# Mutations in a minibinder directed at a RelE/StbE family toxin

The surface covered by the binder lay on a RelE/StbE family addiction module toxin from Bacilli. It ran from a strand near the toxin's N-terminus across the adjoining helices, and combined nonpolar side chains with both acidic and basic ones. The binder, an 85-residue minibinder, addressed this surface through its third helix.

Target sequence: MNEYRIEVSESAQNDLREIVRYIQTDLTSPGTAEHFLDGIEKMLEQLAFMPQKFQYVRDDYLASKEYRYTRYKSYLIFYTVDDNHHFVYIHRILNSSRQWEYLI

Starting binder sequence: MSKTLEEYLKRLEELQEEGERYIRENPKNPDKPFDWFIKRLEKLKKEAIKALKKEPNWEEEIQEFKNEAKIVALYVKLAYLDVKQ

Modelled complex:
Amino acid sequence: MNEYRIEVSESAQNDLREIVRYIQTDLTSPGTAEHFLDGIEKMLEQLAFMPQKFQYVRDDYLASKEYRYTRYKSYLIFYTVDDNHHFVYIHRILNSSRQWEYLI
Amino acid sequence: MSKTLEEYLKRLEELQEEGERYIRENPKNPDKPFDWFIKRLEKLKKEAIKALKKEPNWEEEIQEFKNEAKIVALYVKLAYLDVKQ
Repeated sequence: MNEYRIEVSESAQNDLREIVRYIQTDLTSPGTAEHFLDGIEKMLEQLAFMPQKFQYVRDDYLASKEYRYTRYKSYLIFYTVDDNHHFVYIHRILNSSRQWEYLI
Repeated sequence: MSKTLEEYLKRLEELQEEGERYIRENPKNPDKPFDWFIKRLEKLKKEAIKALKKEPNWEEEIQEFKNEAKIVALYVKLAYLDVKQ
């Protein structure tokens, strides 16, 4: 089995930059944003090898659309898998406390 | 944000676009374009850190640049892996 390609939506790219800005400016730990980005990279590499490893979202409608998620710290990475074309599409990266059902 | 940081963030964006384009233009041998990108990124990081150390908020601005550089590297790596397949 070849590994999956990872495609990151424009929305998820913006999500990532917003999270990094928040960590850098509102939290006081220098280097915490760097560790967060290292964790995100490792999660994306896991998705390239085994994208079906993580569960469907717990919203009935989104699960019926085969949205999956994985967690890194307080953040959820929402994605779908296209098995026919062998790619993983990253839709959003959002804090678990948000009403993400309406943002995806 | 300082004018210095704005300039270096713009140069990161330009390097990302150039790196992704160079990789896509060389689908049979993307390793050399990717190596070129990594070398340019490391040179830009060293240059940016030296310049930003002169700013009043240098610790925060250096970290902001490093974070963006890491995001840029992630995206160019994804483009490289896509082409190499």

At the outset, binder residues I71, Y75 and L78 packed against target residues including I6, V8, R17 and L37. The binder's K70 and K77 paired with target acids, and its E68 and D82 with target arginines.

All structures and binding outcomes were computed from models of the complex rather than measured. Each design carried one mutation and was compared with the parent sequence, meaning the best design up to that point.

## N67D

Upon the N67D mutation, the complex was predicted to form less readily. In helix 3 of the binder, N67 had packed against target V20 and hydrogen-bonded to target Q24, whereas the D67 design could not be placed reliably. Aspartate has a similar shape but cannot donate a hydrogen bond, and its charge was probably unwelcome beside a valine. N67 was retained.

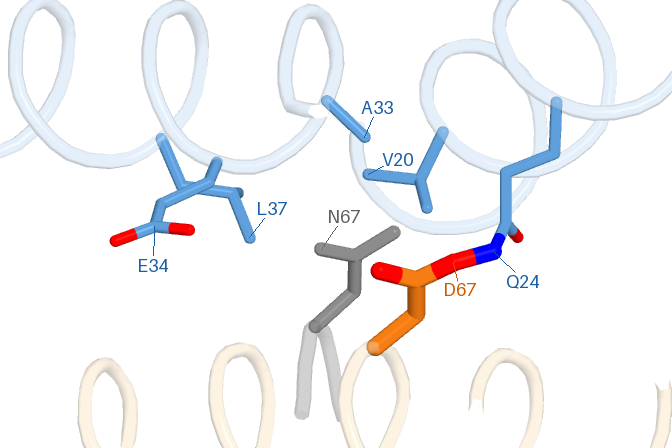
N67D near target V20, Q24 and L37, with the old side chain in gray, the new one in orange and target residues in blue. Here and below, any dashes link polar atoms that lie close in one sampled model; a bond that most other predictions lack is treated as absent in the text.

## L78V

With L78V applied, predicted binding to the target was reduced. L78 of helix 3 had rested on I6 in the target's strand, and no dependable binding arrangement emerged with valine. The shorter side chain may have failed to reach I6, and it is also less suited to a helix. Leucine stayed.

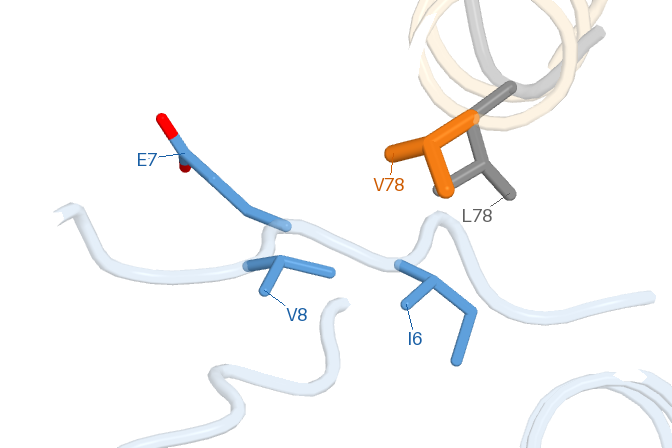
L78V beside target I6, E7 and V8.

## W58Y

W58Y, in helix 3 of the binder, had a neutral influence on predicted binding. Neither aromatic residue made a lasting contact with the target, which probably explains the tolerance. The parent sequence was unchanged.

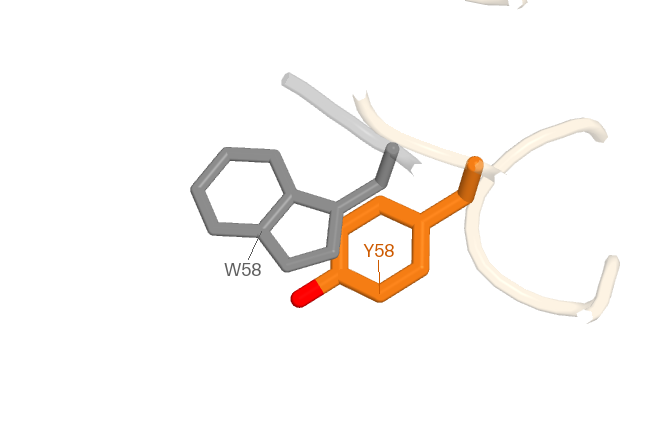
W58Y, with no target residue close enough to be drawn.

## Q85R

Upon Q85R, the modelled complex formed about as readily as before. Both glutamine and arginine at the binder's C-terminus only grazed target E3, so the added positive charge found no steady partner. The mutation was not kept.

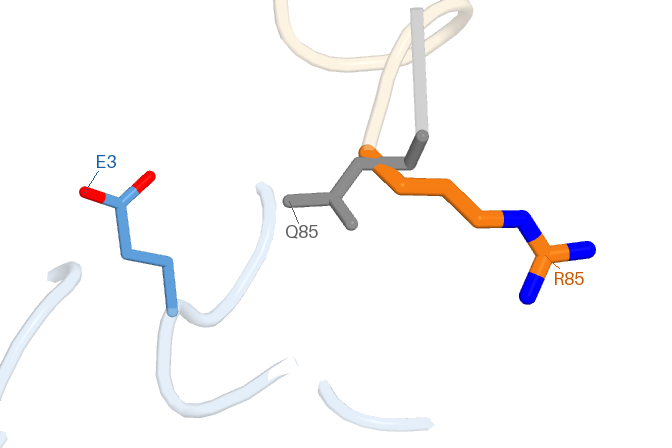
Q85R near target E3.

## E25D

With E25D applied, binding was presumably maintained, according to the prediction. This helix 1 position preserved its negative charge and had no sustained contact with the target in either form. E25 remained.

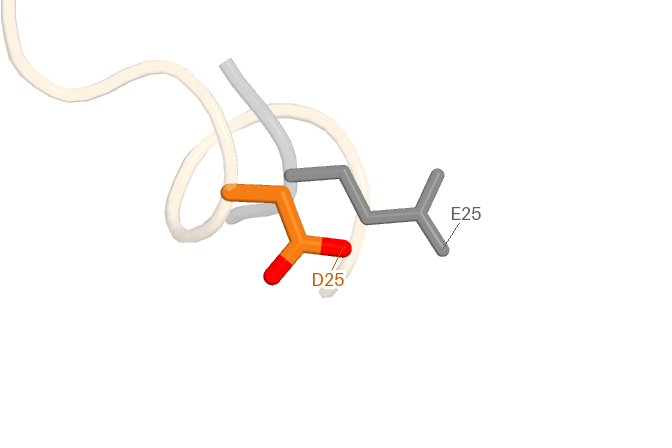
E25D, with no target residue within drawing range.

## D82N

D82N, late in helix 3, favored predicted binding to the target. D82 had packed against target R5 and formed a salt bridge with it. N82 preserved the packing but exchanged the salt bridge for a hydrogen bond to the backbone of target I6.

Unlike a carboxylate, an amide can both donate and accept hydrogen bonds, which suits the exposed backbone of a strand. That precise contact appeared to be worth more than an ion pair with a flexible arginine. This design became the parent sequence.

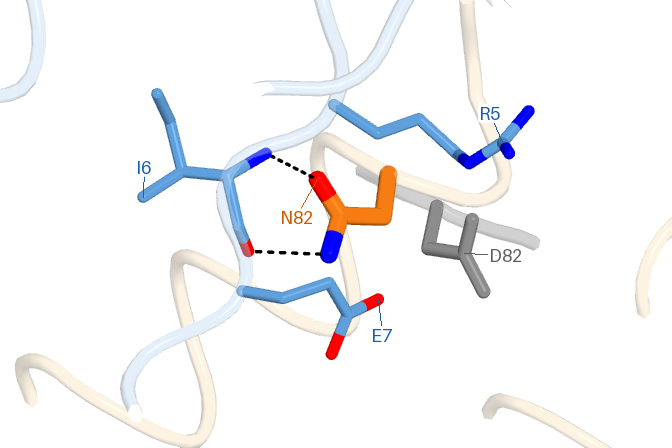
D82N alongside target R5, I6 and E7.

## L74N

Upon L74N, the complex was predicted to form far less readily. L74 of helix 3 had packed against target E41, with the target's L16, L37 and L44 nearby, and the asparagine design had no trustworthy placement. A small polar group was probably a poor cover for these largely nonpolar surroundings. L74 was kept.

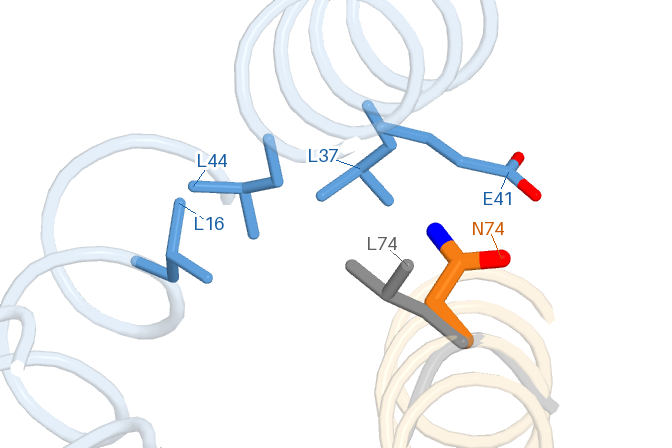
L74N among target L16, L37, E41 and L44.

## K70Y

With K70Y applied, computed binding was reduced. K70 of helix 3 had lain against target E34 and L37 and formed a salt bridge with target D38. Y70 packed against L37 and D38 and hydrogen-bonded to both the side chain and backbone of D38. These new bonds apparently did not compensate for losing a positive charge on an acidic patch, and lysine was retained.

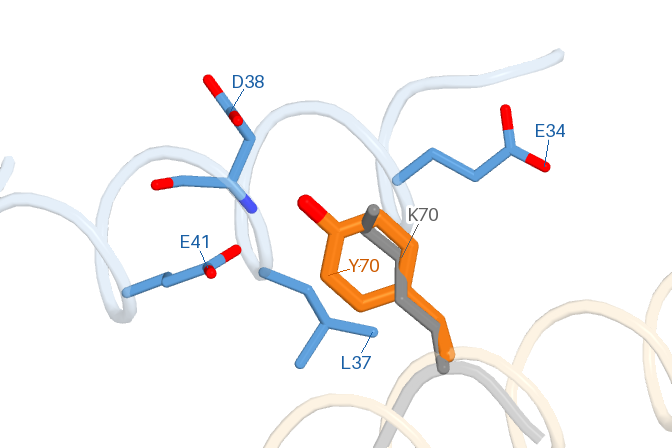
K70Y facing target E34, L37, D38 and E41.

## K70D

K70D likewise disfavored predicted binding. The lysine's packing and its salt bridge to target D38 gave way to an uncertain binding arrangement. Aspartate would be expected to repel target E34 and D38, and the two substitutions together suggested a preference for a long, positive side chain. K70 again stayed.

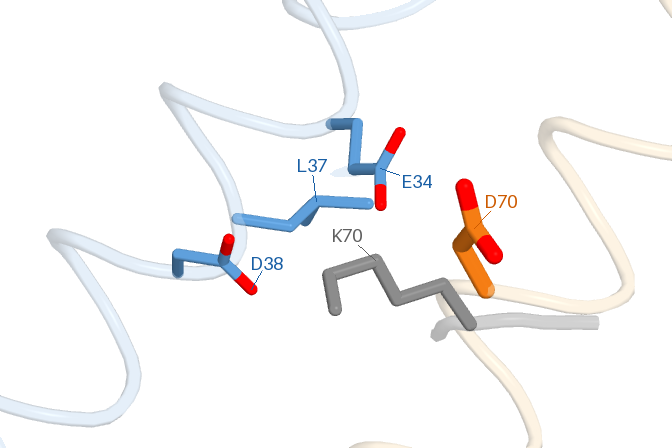
K70D opposite target E34, L37 and D38.

## L74K

Upon L74K, the modelled complex formed far less readily. The leucine had packed against target E41, and although lysine might in principle pair with that acid, the design could not be docked with confidence. As with asparagine, the likely cost was a polar group among the target's leucines, so the nearest charge was a poor guide to this position. The mutation was discarded.

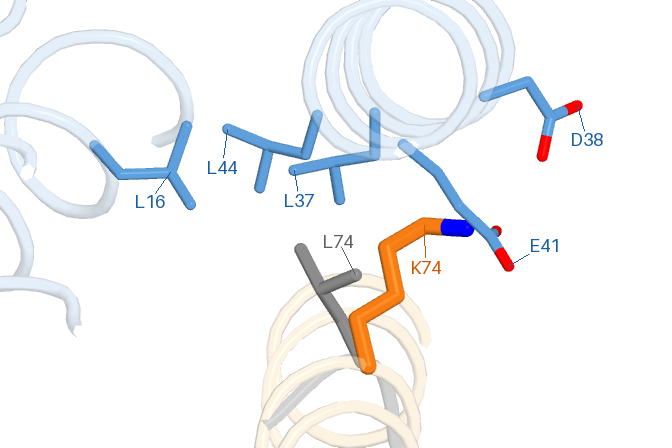
L74K laid onto the earlier design's pose, near target L16, L37, D38, E41 and L44.

## N82Q

With N82Q applied, predicted binding was sharply reduced. N82 had contacted target R5 and the backbone of I6, but Q82 yielded no reliable model of the complex. Glutamine carries the same amide one methylene farther out, suggesting that the backbone hydrogen bond depended on length as well as chemistry. N82 was preserved.

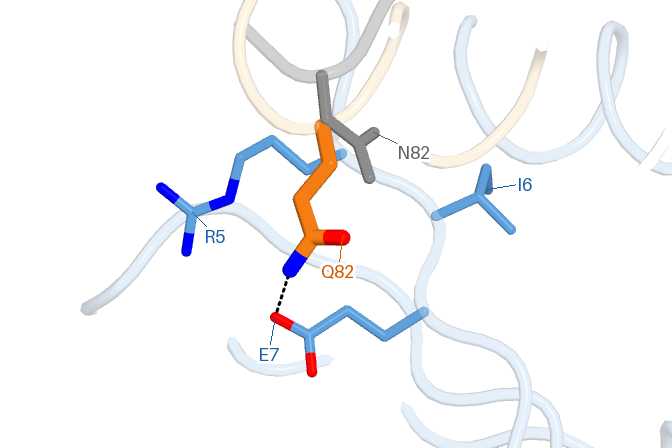
N82Q next to target R5, I6 and E7.

## Q85N

Q85N, at the binder's C-terminus, had a neutral influence on computed binding. Q85 had only brushed target M1, E3, Y4 and R5, while N85 packed against E3 and hydrogen-bonded to it. A bond between two probably mobile chain ends may have been worth little. The parent sequence stood.

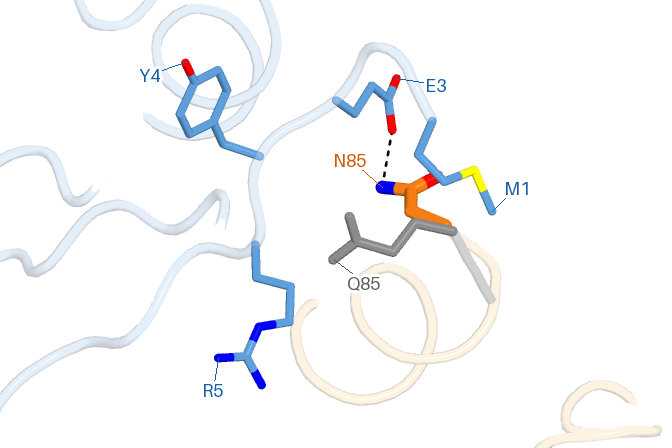
Q85N near target M1, E3, Y4 and R5.

## L81K

Upon L81K, the complex was predicted to form more readily. L81 of helix 3 had made no persistent target contact, whereas K81 formed a salt bridge with target E45. The binder's K77 lost its own bridge to E45, so that acid in effect changed partners. The gain may have come from giving target E41 and E45 a lysine each, or from removing an unused nonpolar side chain. L81K joined D82N in the parent sequence.

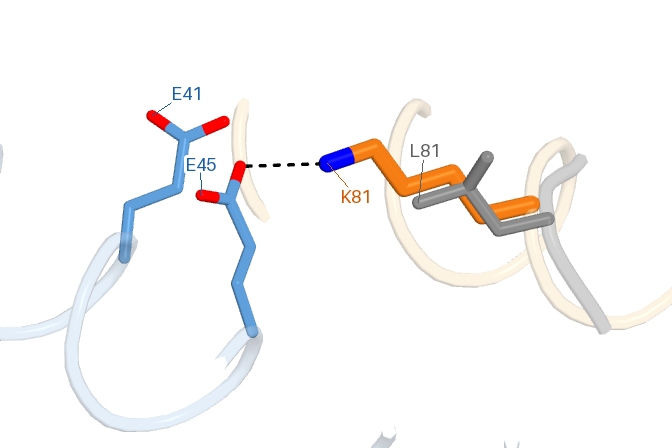
L81K with target E41 and E45.

## R21K

With R21K applied in helix 1 of the binder, predicted binding was maintained. The charge was conserved, and neither side chain engaged the target steadily. The binder kept its arginine.

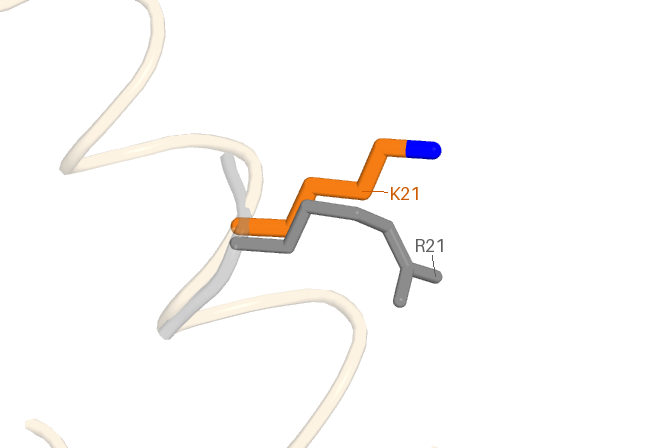
Binder mutation R21K, with no target residue near enough to be shown.

## L78A

L78A strongly disfavored predicted binding. Leucine had packed against target I6, while alanine made no stable contact with the target. Both valine and alanine had thus fallen short, consistent with a need for enough nonpolar reach to meet the strand. L78 was retained.

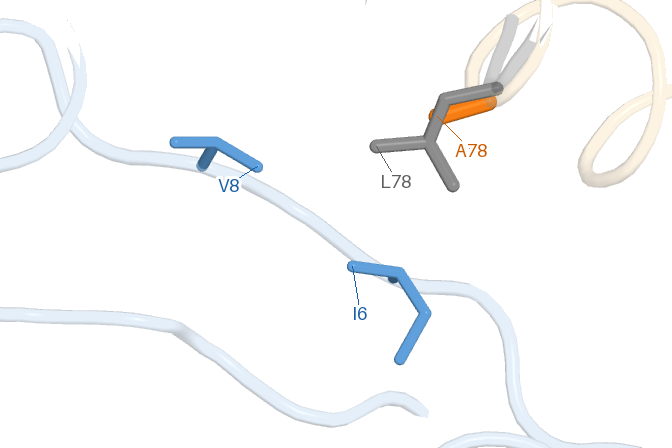
L78A across from target I6 and V8.

## Q85M

Upon Q85M, the modelled complex formed about as readily as that of the parent sequence. In this background Q85 had packed against target E3 and hydrogen-bonded to it, whereas M85 lay along target E3, Y4 and R5. Elsewhere, binder E64 gained a salt bridge with target R21. These changes brought no clear net benefit, and Q85 stayed.

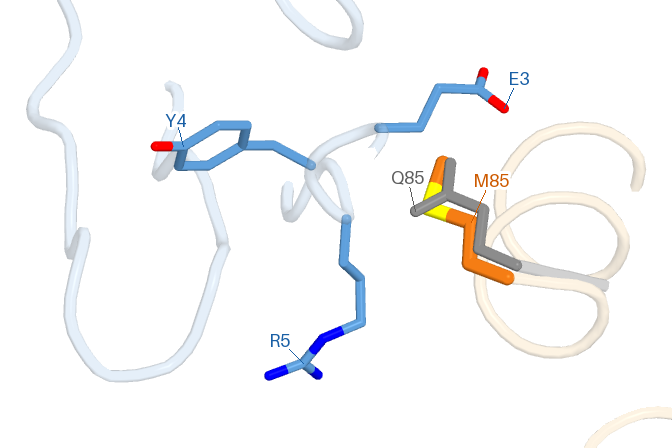
Q85M beside target E3, Y4 and R5.

## Y75F

With Y75F applied, predicted binding was greatly enhanced. Y75 of helix 3 had packed against target V8 and Q13. F75 held both contacts and added target L16, while Q16 in the binder's helix 1 gained a hydrogen bond to target Q13.

The mutation removed only a hydroxyl, a group that is costly to bury without a hydrogen-bonding partner. Its removal probably let the ring settle more closely into the nonpolar patch between strand and helix. Y75F was carried forward with L81K and D82N.

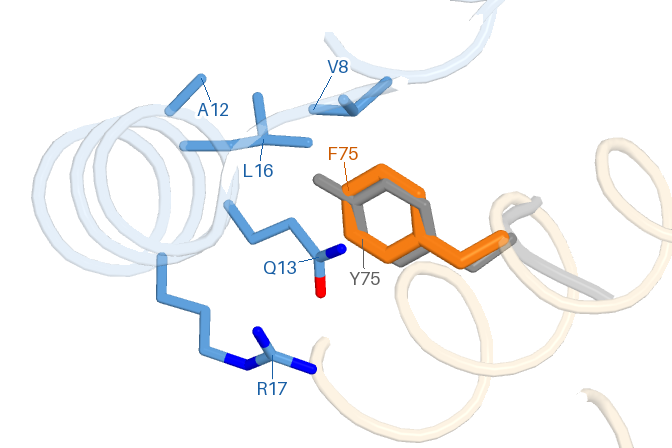
Y75F among target V8, A12, Q13, L16 and R17.

## E60Q

E60Q, in helix 3, had a neutral influence on predicted binding. Both side chains made only glancing contact with target Q24, so the charge seemed to matter little at this margin. The mutation was not adopted.

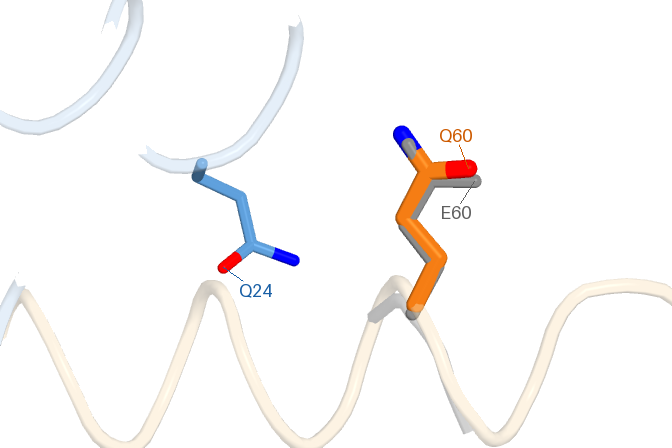
E60Q near target Q24.

## V72Q

Upon V72Q, the complex was predicted to form less readily. At this helix 3 position, valine and glutamine alike scarcely reached target R17, so the direct contacts did not explain the result. However, binder Q16 lost its hydrogen bonds to target Q13 and R17, suggesting that the longer, polar side chain disturbed how helix 1 was held against the target. V72 was kept.

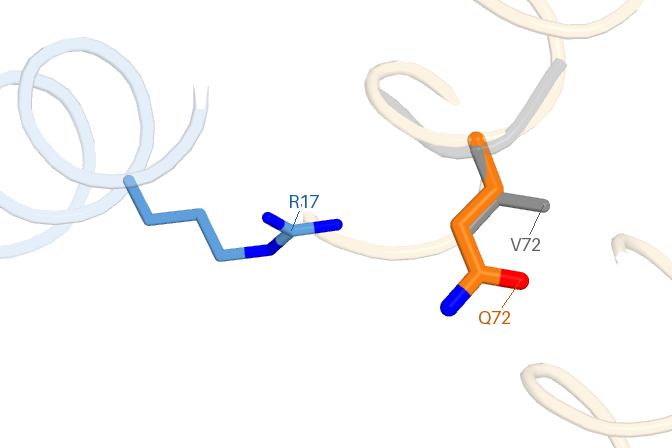
V72Q near target R17.

## The resulting design and the preferences of the target

The best design overall combined Y75F, L81K and D82N. It was predicted to bind far better than the starting design, with a confidently modelled interface.

Final binder sequence: MSKTLEEYLKRLEELQEEGERYIRENPKNPDKPFDWFIKRLEKLKKEAIKALKKEPNWEEEIQEFKNEAKIVALFVKLAYKNVKQ

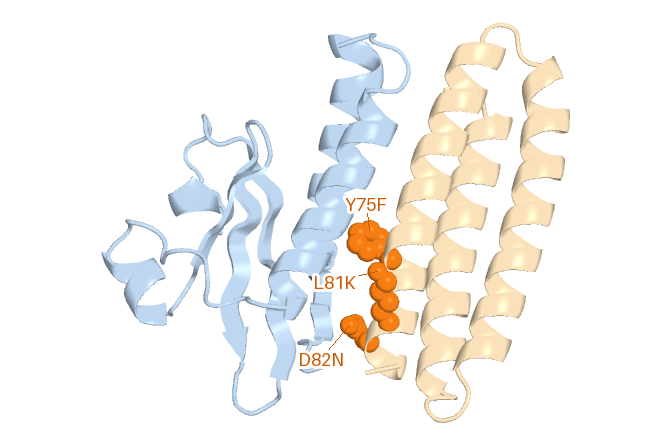
The whole final complex, with the target in pale blue, the binder in pale orange and the side chains that differ from the start as orange spheres.

The predictions favored a nonpolar stripe along helix 3 of the binder: leucine at 74 against target E41 and near the target's leucines, phenylalanine at 75 against target V8, Q13 and L16, and leucine at 78 against target I6. Binder I71, which was never mutated, extended this stripe over target R17, V20 and L37. Polar residues at 74, a ring hydroxyl at 75 and shorter side chains at 78 were all disfavored.

Along the acidic side, the models favored lysines at binder positions 70 and 81, paired with target D38 and E45. The untested K77 paired with target E41, and the untested E64 and E68 with target R21 and R17. Neither tyrosine nor aspartate was an adequate replacement at 70.

Toward the two ends of the interface, the predictions favored short, neutral amides: binder N67 for target V20 and Q24, and binder N82 for the backbone of target I6. Aspartate was inferior at both positions, and glutamine appeared too long at 82. Valine was preferred to glutamine at 72, possibly because it preserved the hydrogen bonds of binder Q16. The substitutions tried at binder positions 21, 25, 58, 60 and 85 left predicted binding essentially unchanged, even where they added contacts.